Scientist: The target is a winged helix-turn-helix transcriptional regulator from Actinomycetota. Its sequence is: MAVGRPAIVELEPIALADSELLARLFRALGDATRLRILDLLVEDGELHQAEIVRRLGAVQARVSEHLACLVWCGFVQSRIEGRRTLYRVTGRDIRRLLAQAKRLLDDNEAQIVSCRRIDPAPTEQHAVR

The starting design is a 93-residue minibinder: NDEWDHPSDEDLQDIIDNLRDNAEWMRENGIDATAAERLIERIKSYEFASAEERAEFAQAYYQVDPYLDLVRQGLGDPEFLIRQLEALVALLQ

In silico complex, binder last:
């Protein structure tokens, strides 16, 4: 299982303190590709996976992983339409969270981009920059 | 829009068609398709008591559906998929 607790099957839950659980939620959002996917869906309302891949230029398999994570965690909904799957952001709460995060970024960009303590050791994070 | 909140009979048929395609793929690739085939038959025979019950099932299916795609790409665990499909069958009992 790549992400947090699924809603359908009651799996044995991971016992996490409240702050650890919240941190896990932010790690689910804390991927540049997943945030780009969310931006596209907020902008366009809903998209098929092939459209998301084209807009990102990303390998199909990686987009599938990100979408599965976003759907499982409840940030994105999927729906079958004929032979294709449509995606959209789940609703108002995630839209508001993203908008407020962007407002914080707008207010603090210089400090955030200069903070050396956000990133782990260079070998682990070089590829995502 | 209405299809996201109130799935139609056509939306349920799309789910069935998608499951049928995936069950065929699973069989061709040595993955036990019994739960997928059972889910198809339960969807076809189940009498939803309300539009709300139908929507709840569709949303549960749509949460699992992207994982079917991961398994097809070799990125998911087939045993976990089978358990999710069995859980979906149980919703229609």

What does the site look like?

Colleague: It spans a helical stretch of the target, from Ala61 to Cys73, and neighbouring strands and loops, with both charged and nonpolar side chains. All structures and effects on binding here are computed, not measured.

Scientist: What happens with glutamate in place of the binder's Leu75 and methionine in place of Gln84?

Colleague: The modelled interface deteriorates. Neither the start nor this variant can be placed reliably on the target, so contacts cannot explain why.

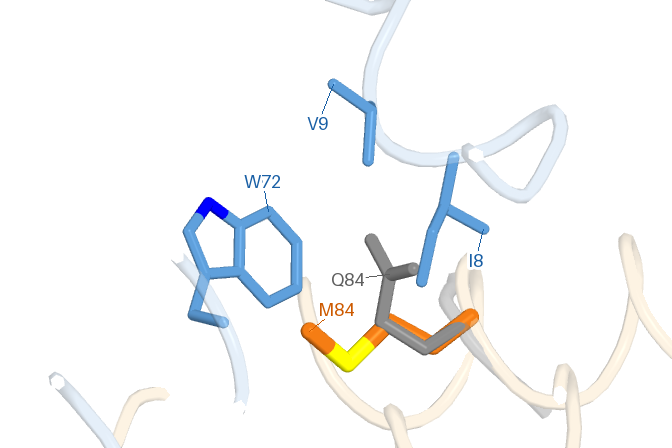
Methionine (orange) in place of Gln84 (gray), with target Ile8, Val9 and Trp72 (blue). The close-ups each come from a single predicted structure, whose polar contacts are dashed; the text goes by what most predictions agree on, which may be fewer bonds.

Scientist: And aspartate in place of Glu3, with histidine in place of Gln84?

Colleague: The pair is predicted to be neutral. Asp3, in a binder loop, lies against target Arg79, while His84, in helix 4, meets target Ile8, Leu11 and Trp72. The start offers no dependable contacts for comparison and remains the running best.

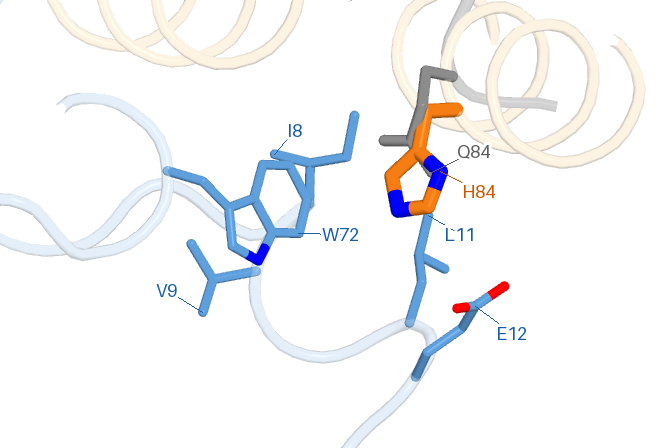
Histidine in place of Gln84, with target Ile8, Leu11 and Trp72.

Scientist: What about arginine in place of Tyr62?

Colleague: That mutation in helix 3 is predicted to be deleterious. The binder's placement is uncertain before and after, which leaves the cause open.

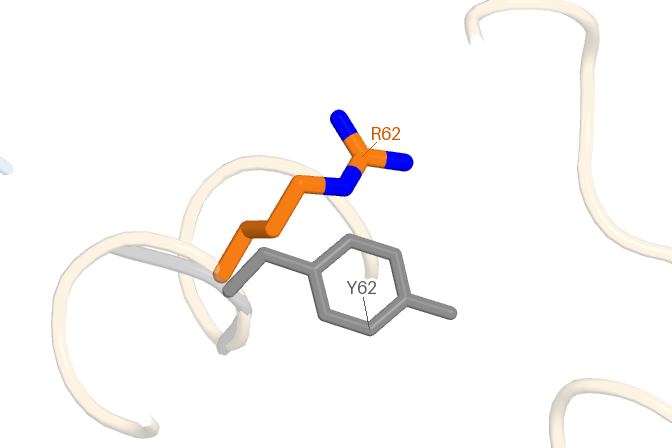
Arginine in place of Tyr62, with the old binder overlaid on the new pose and no target residue near enough to draw.

Scientist: Alanine in place of Pro66?

Colleague: The modelled interface improves greatly, and this becomes the running best. The binder now takes a definite position, with Ala66 against target Ala68, Val71 and Trp72. Proline lacks the backbone hydrogen that helical hydrogen bonding needs, so alanine probably lets helix 3 form more regularly while offering a small nonpolar group to a nonpolar patch.

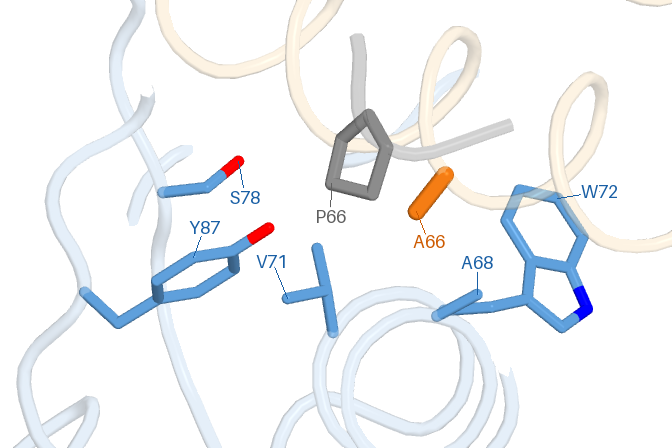
Alanine in place of Pro66, with target Ala68, Val71 and Trp72.

Scientist: How does tyrosine in place of Glu3 fare?

Colleague: It is predicted to be neutral and is not kept. Glu3 forms a salt bridge with target Arg79 but sits near the like charge of target Glu81. Tyrosine still touches Arg79 and adds a hydrogen bond to target Glu46. That bond and the relief of repulsion may offset the lost bridge.

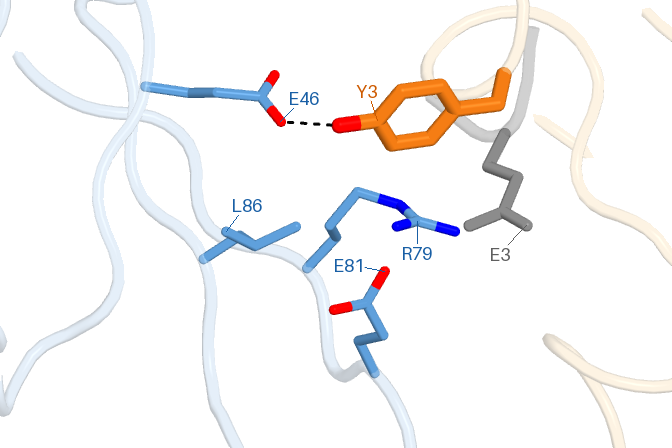
Tyrosine in place of Glu3, with target Glu46, Arg79 and Glu81.

Scientist: What of histidine in place of Gln73, together with leucine in place of Gln84?

Colleague: The combination is predicted to be beneficial, and both mutations join the running best. The partners stay the same: position 73, in helix 3, touches target Glu65, and position 84 touches target Trp72. Leucine may suit that aromatic ring better than polar glutamine does, but neither mutation can be credited separately.

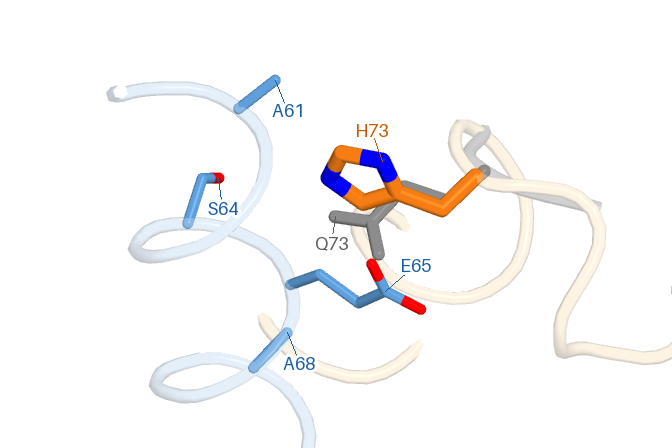
Histidine in place of Gln73, with target Ala61, Ser64, Glu65 and Ala68.

Scientist: Threonine in place of Trp4, and methionine in place of Tyr62?

Colleague: The modelled interface deteriorates. From its loop, Trp4 hydrogen-bonds to target Glu46 and spreads over the target's strands, covering Gln77 to Arg79 and Leu86 to Arg88. Threonine makes no lasting contact, and the binder shifts. Methionine retains the tyrosine's contacts with target Ser78, Arg79 and Ile80, so losing tryptophan is the likelier cause, though it is not isolated.

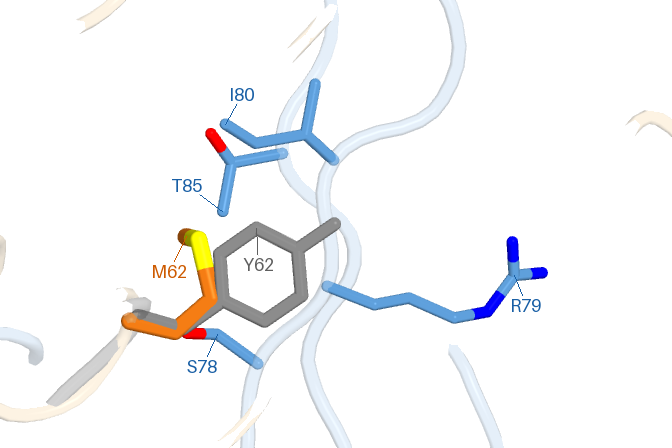
Methionine in place of Tyr62, with target Ser78, Arg79 and Ile80 and the old binder overlaid on the new pose.

Scientist: What does methionine in place of Leu70 do?

Colleague: It is predicted to be deleterious. Either side chain reaches from helix 3 to target Ala68 and Trp72, and the variant even adds contacts elsewhere with target Ile8 and Glu12, so the contacts do not explain the decline. Perhaps branched leucine fits more snugly than flexible methionine.

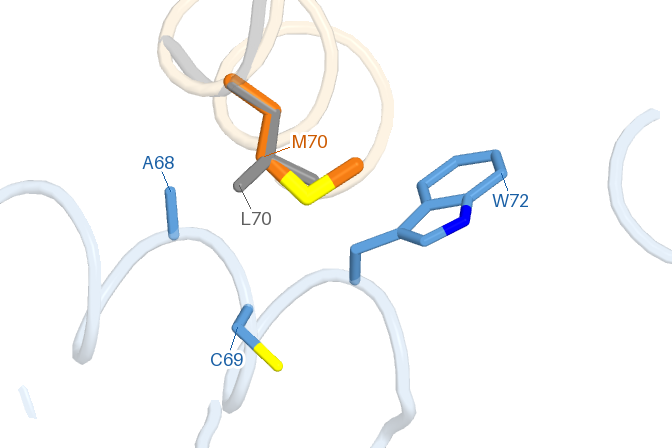
Methionine in place of Leu70, with target Ala68, Cys69 and Trp72 and the old binder overlaid on the new pose.

Scientist: And serine in place of Trp4, with glutamine in place of Asp14?

Colleague: The modelled interface deteriorates sharply. Serine holds none of tryptophan's contacts, the binder moves, and its Glu3 loses its packing against target Arg79. Gln14, in helix 1, preserves aspartate's hydrogen bond to the backbone of target Gly82 and also touches target Ile80. This again suggests that the strands need a large side chain at position 4, although glutamine may share the blame.

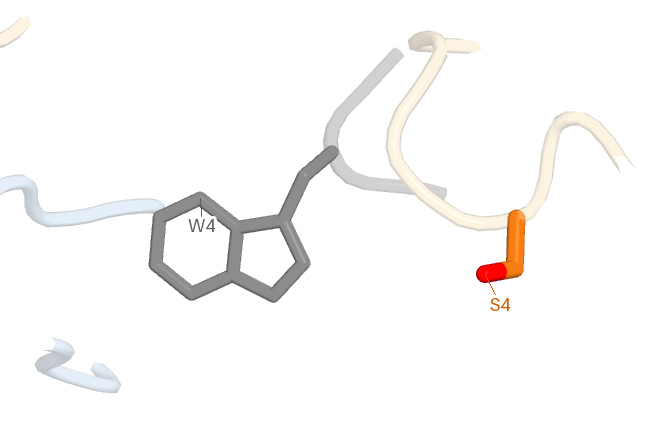
Serine in place of Trp4, with the old binder overlaid on the new pose and no target residue near enough to draw.

Scientist: Glycine in place of Leu81?

Colleague: The modelled interface is essentially unchanged, and leucine stays. Neither residue at this helix 4 position touches the target consistently, which probably explains the tolerance.

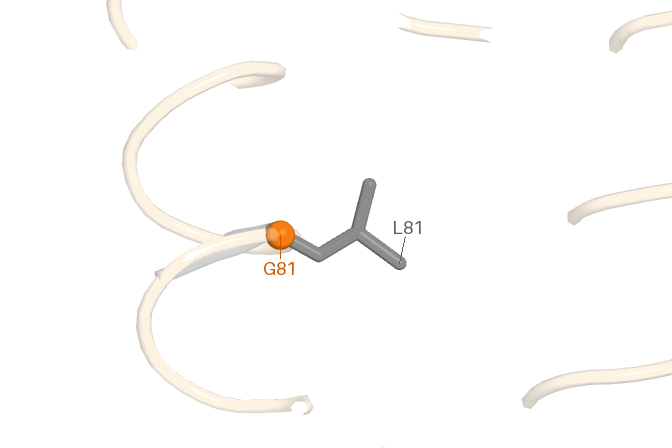
Glycine in place of Leu81, with no target residue near enough to draw.

Scientist: How about glutamine in place of Glu3?

Colleague: That is predicted to be neutral, so the running best stands. Glutamine still rests against target Arg79. Removing the charge gives up both the salt bridge there and the repulsion from target Glu81, effects that may roughly cancel.

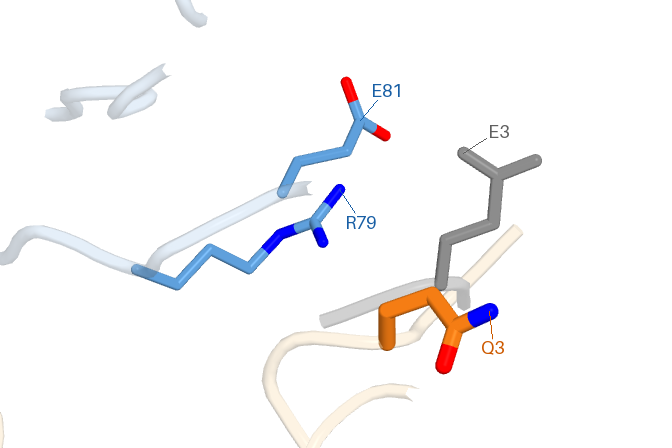
Glutamine in place of Glu3, with target Arg79 and Glu81.

Scientist: Valine in place of Asn18, along with arginine in place of His73?

Colleague: Together they are predicted to be deleterious. Valine, in helix 1, touches target Ile80 just as asparagine does. Arginine keeps histidine's contact with target Glu65 and adds hydrogen bonds to target Ser64 and the backbone of target Ala61. These contacts reveal no cause, and they show that extra hydrogen bonds need not mean a better prediction.

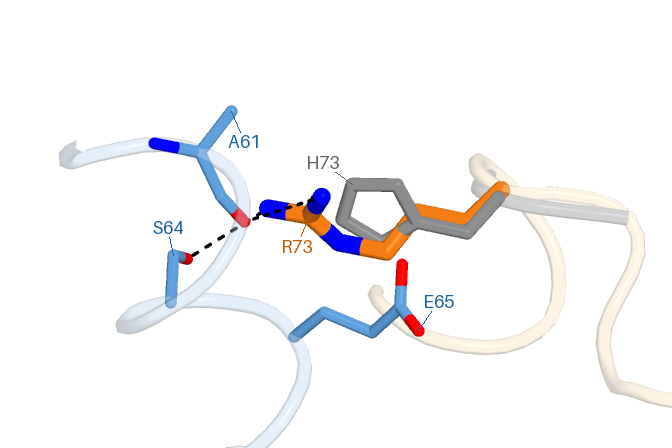
Arginine in place of His73, with target Ala61, Ser64 and Glu65 and the old binder overlaid on the new pose.

Scientist: What follows from glutamate in place of Asp11 and phenylalanine in place of Leu84?

Colleague: The modelled interface holds about level, and neither is kept. Asp11, in helix 1, forms a salt bridge with target Arg79, whereas glutamate only grazes that residue and its neighbour Ile80. Phe84 reaches target Leu11 as well as Trp72, but binder Phe80 loses contact with that tryptophan. Gains and losses may balance.

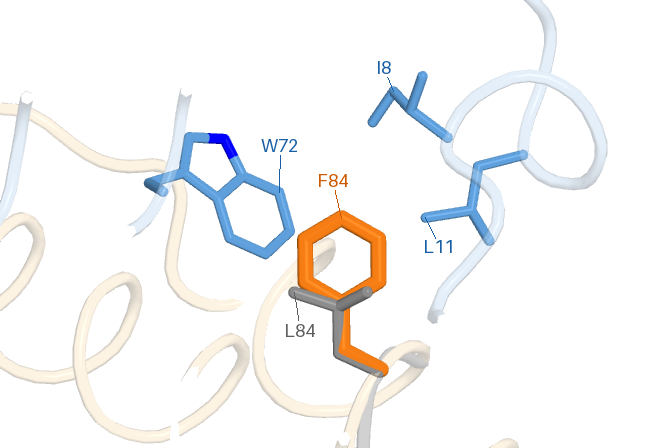
Phenylalanine in place of Leu84, with target Ile8, Leu11 and Trp72 and the old binder overlaid on the new pose.

Scientist: Phenylalanine in place of Glu3?

Colleague: The modelled interface deteriorates. The ring lies against target Arg79 and Glu81, but the salt bridge is gone, as is binder Asp14's hydrogen bond to target Gly82. Since tyrosine and glutamine are tolerated here, neither bulk nor lost charge alone accounts for it. The missing hydrogen bond may contribute.

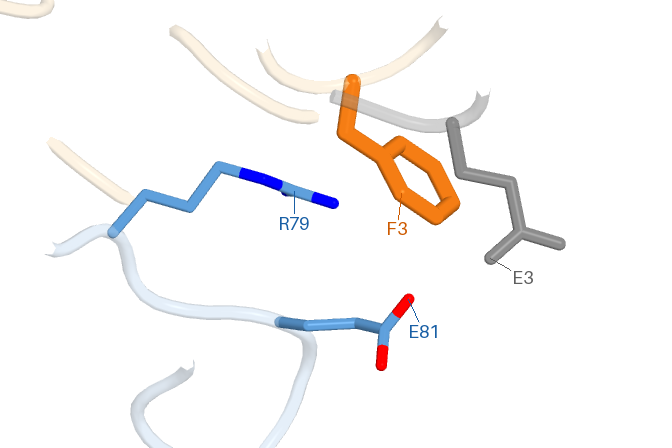
Phenylalanine in place of Glu3, with target Arg79 and Glu81.

Scientist: And proline in place of Glu3, with arginine in place of Gln63?

Colleague: The modelled interface improves, and both enter the running best. Proline stays against target Arg79, without the salt bridge or the repulsion from target Glu81. Arg63, in helix 3, touches target Trp72 and hydrogen-bonds to its backbone, as glutamine does. Proline might steady the loop that carries Trp4, but the two mutations' effects cannot be separated.

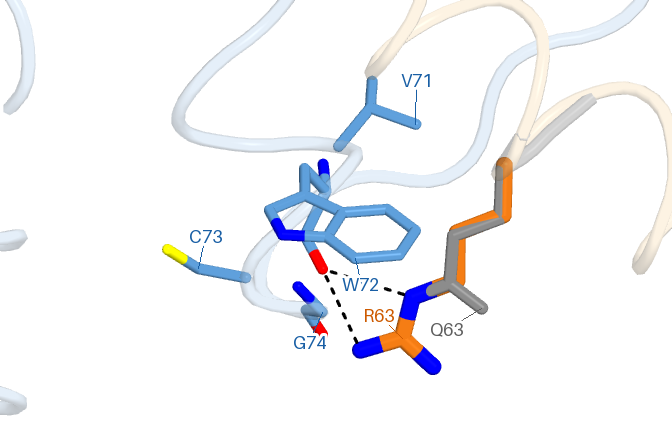
Arginine in place of Gln63, with target Val71, Trp72, Cys73 and Gly74.

Scientist: What about tyrosine in place of Trp4 and valine in place of Leu84?

Colleague: This variant is predicted to be neutral and is not carried forward. Tyrosine keeps the hydrogen bond to target Glu46 and much of the strand contact, though not target Leu86 or Tyr87. The shorter valine only brushes target Val9 and Trp72, while binder Arg63 gains contact with target Val71. Another aromatic hydrogen-bond donor apparently can stand in for tryptophan.

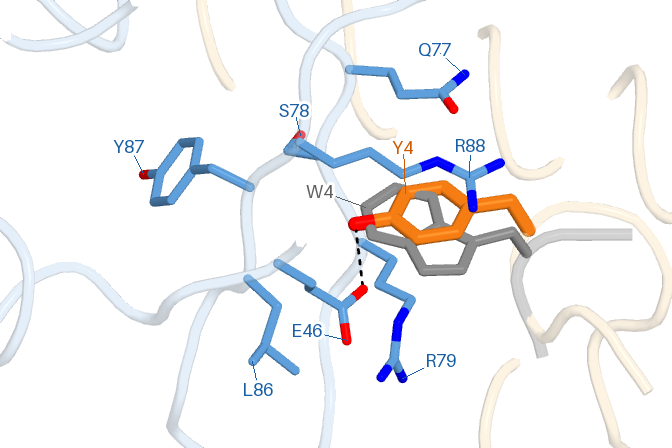
Tyrosine in place of Trp4, with target Glu46, Gln77, Arg79 and Arg88 and the old binder overlaid on the new pose.

Scientist: Which design is best overall?

Colleague: The one carrying Pro3, Arg63, Ala66, His73 and Leu84. Its interface is confidently modelled and predicted to be far better than the start's. Its sequence is: NDPWDHPSDEDLQDIIDNLRDNAEWMRENGIDATAAERLIERIKSYEFASAEERAEFAQAYYRVDAYLDLVRHGLGDPEFLIRLLEALVALLQ

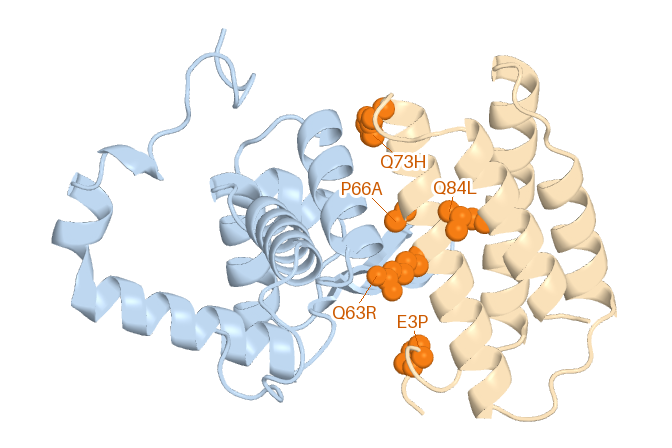
The whole final complex, with the target pale blue, the binder pale orange and side chains that differ from the start as orange spheres.

Scientist: So what does this target want from a binder?

Colleague: The predictions favor covering two neighbouring surfaces. On the target's helical patch of Ala68, Val71 and Trp72, they favor small, helix-friendly alanine at binder position 66 and leucine at 70. Binder Tyr67, Phe80 and Leu84 add nonpolar contact with that tryptophan, though position 84 seems permissive, and Arg63 bonds to its backbone. Nearby, binder His73 hydrogen-bonds to target Ser64 and Glu65, and binder Leu75 touches the latter.

On the target's strands, they favor a large aromatic residue at binder position 4 that can hydrogen-bond to target Glu46. Binder Tyr62 and Asn18 cover target Ile80, and binder Asp14 bonds to the backbone of target Gly82.

Within the binder, they argue against proline at 66, methionine at 70, arginine at 62, phenylalanine at 3 and, on the evidence of paired mutations, a small polar residue at 4.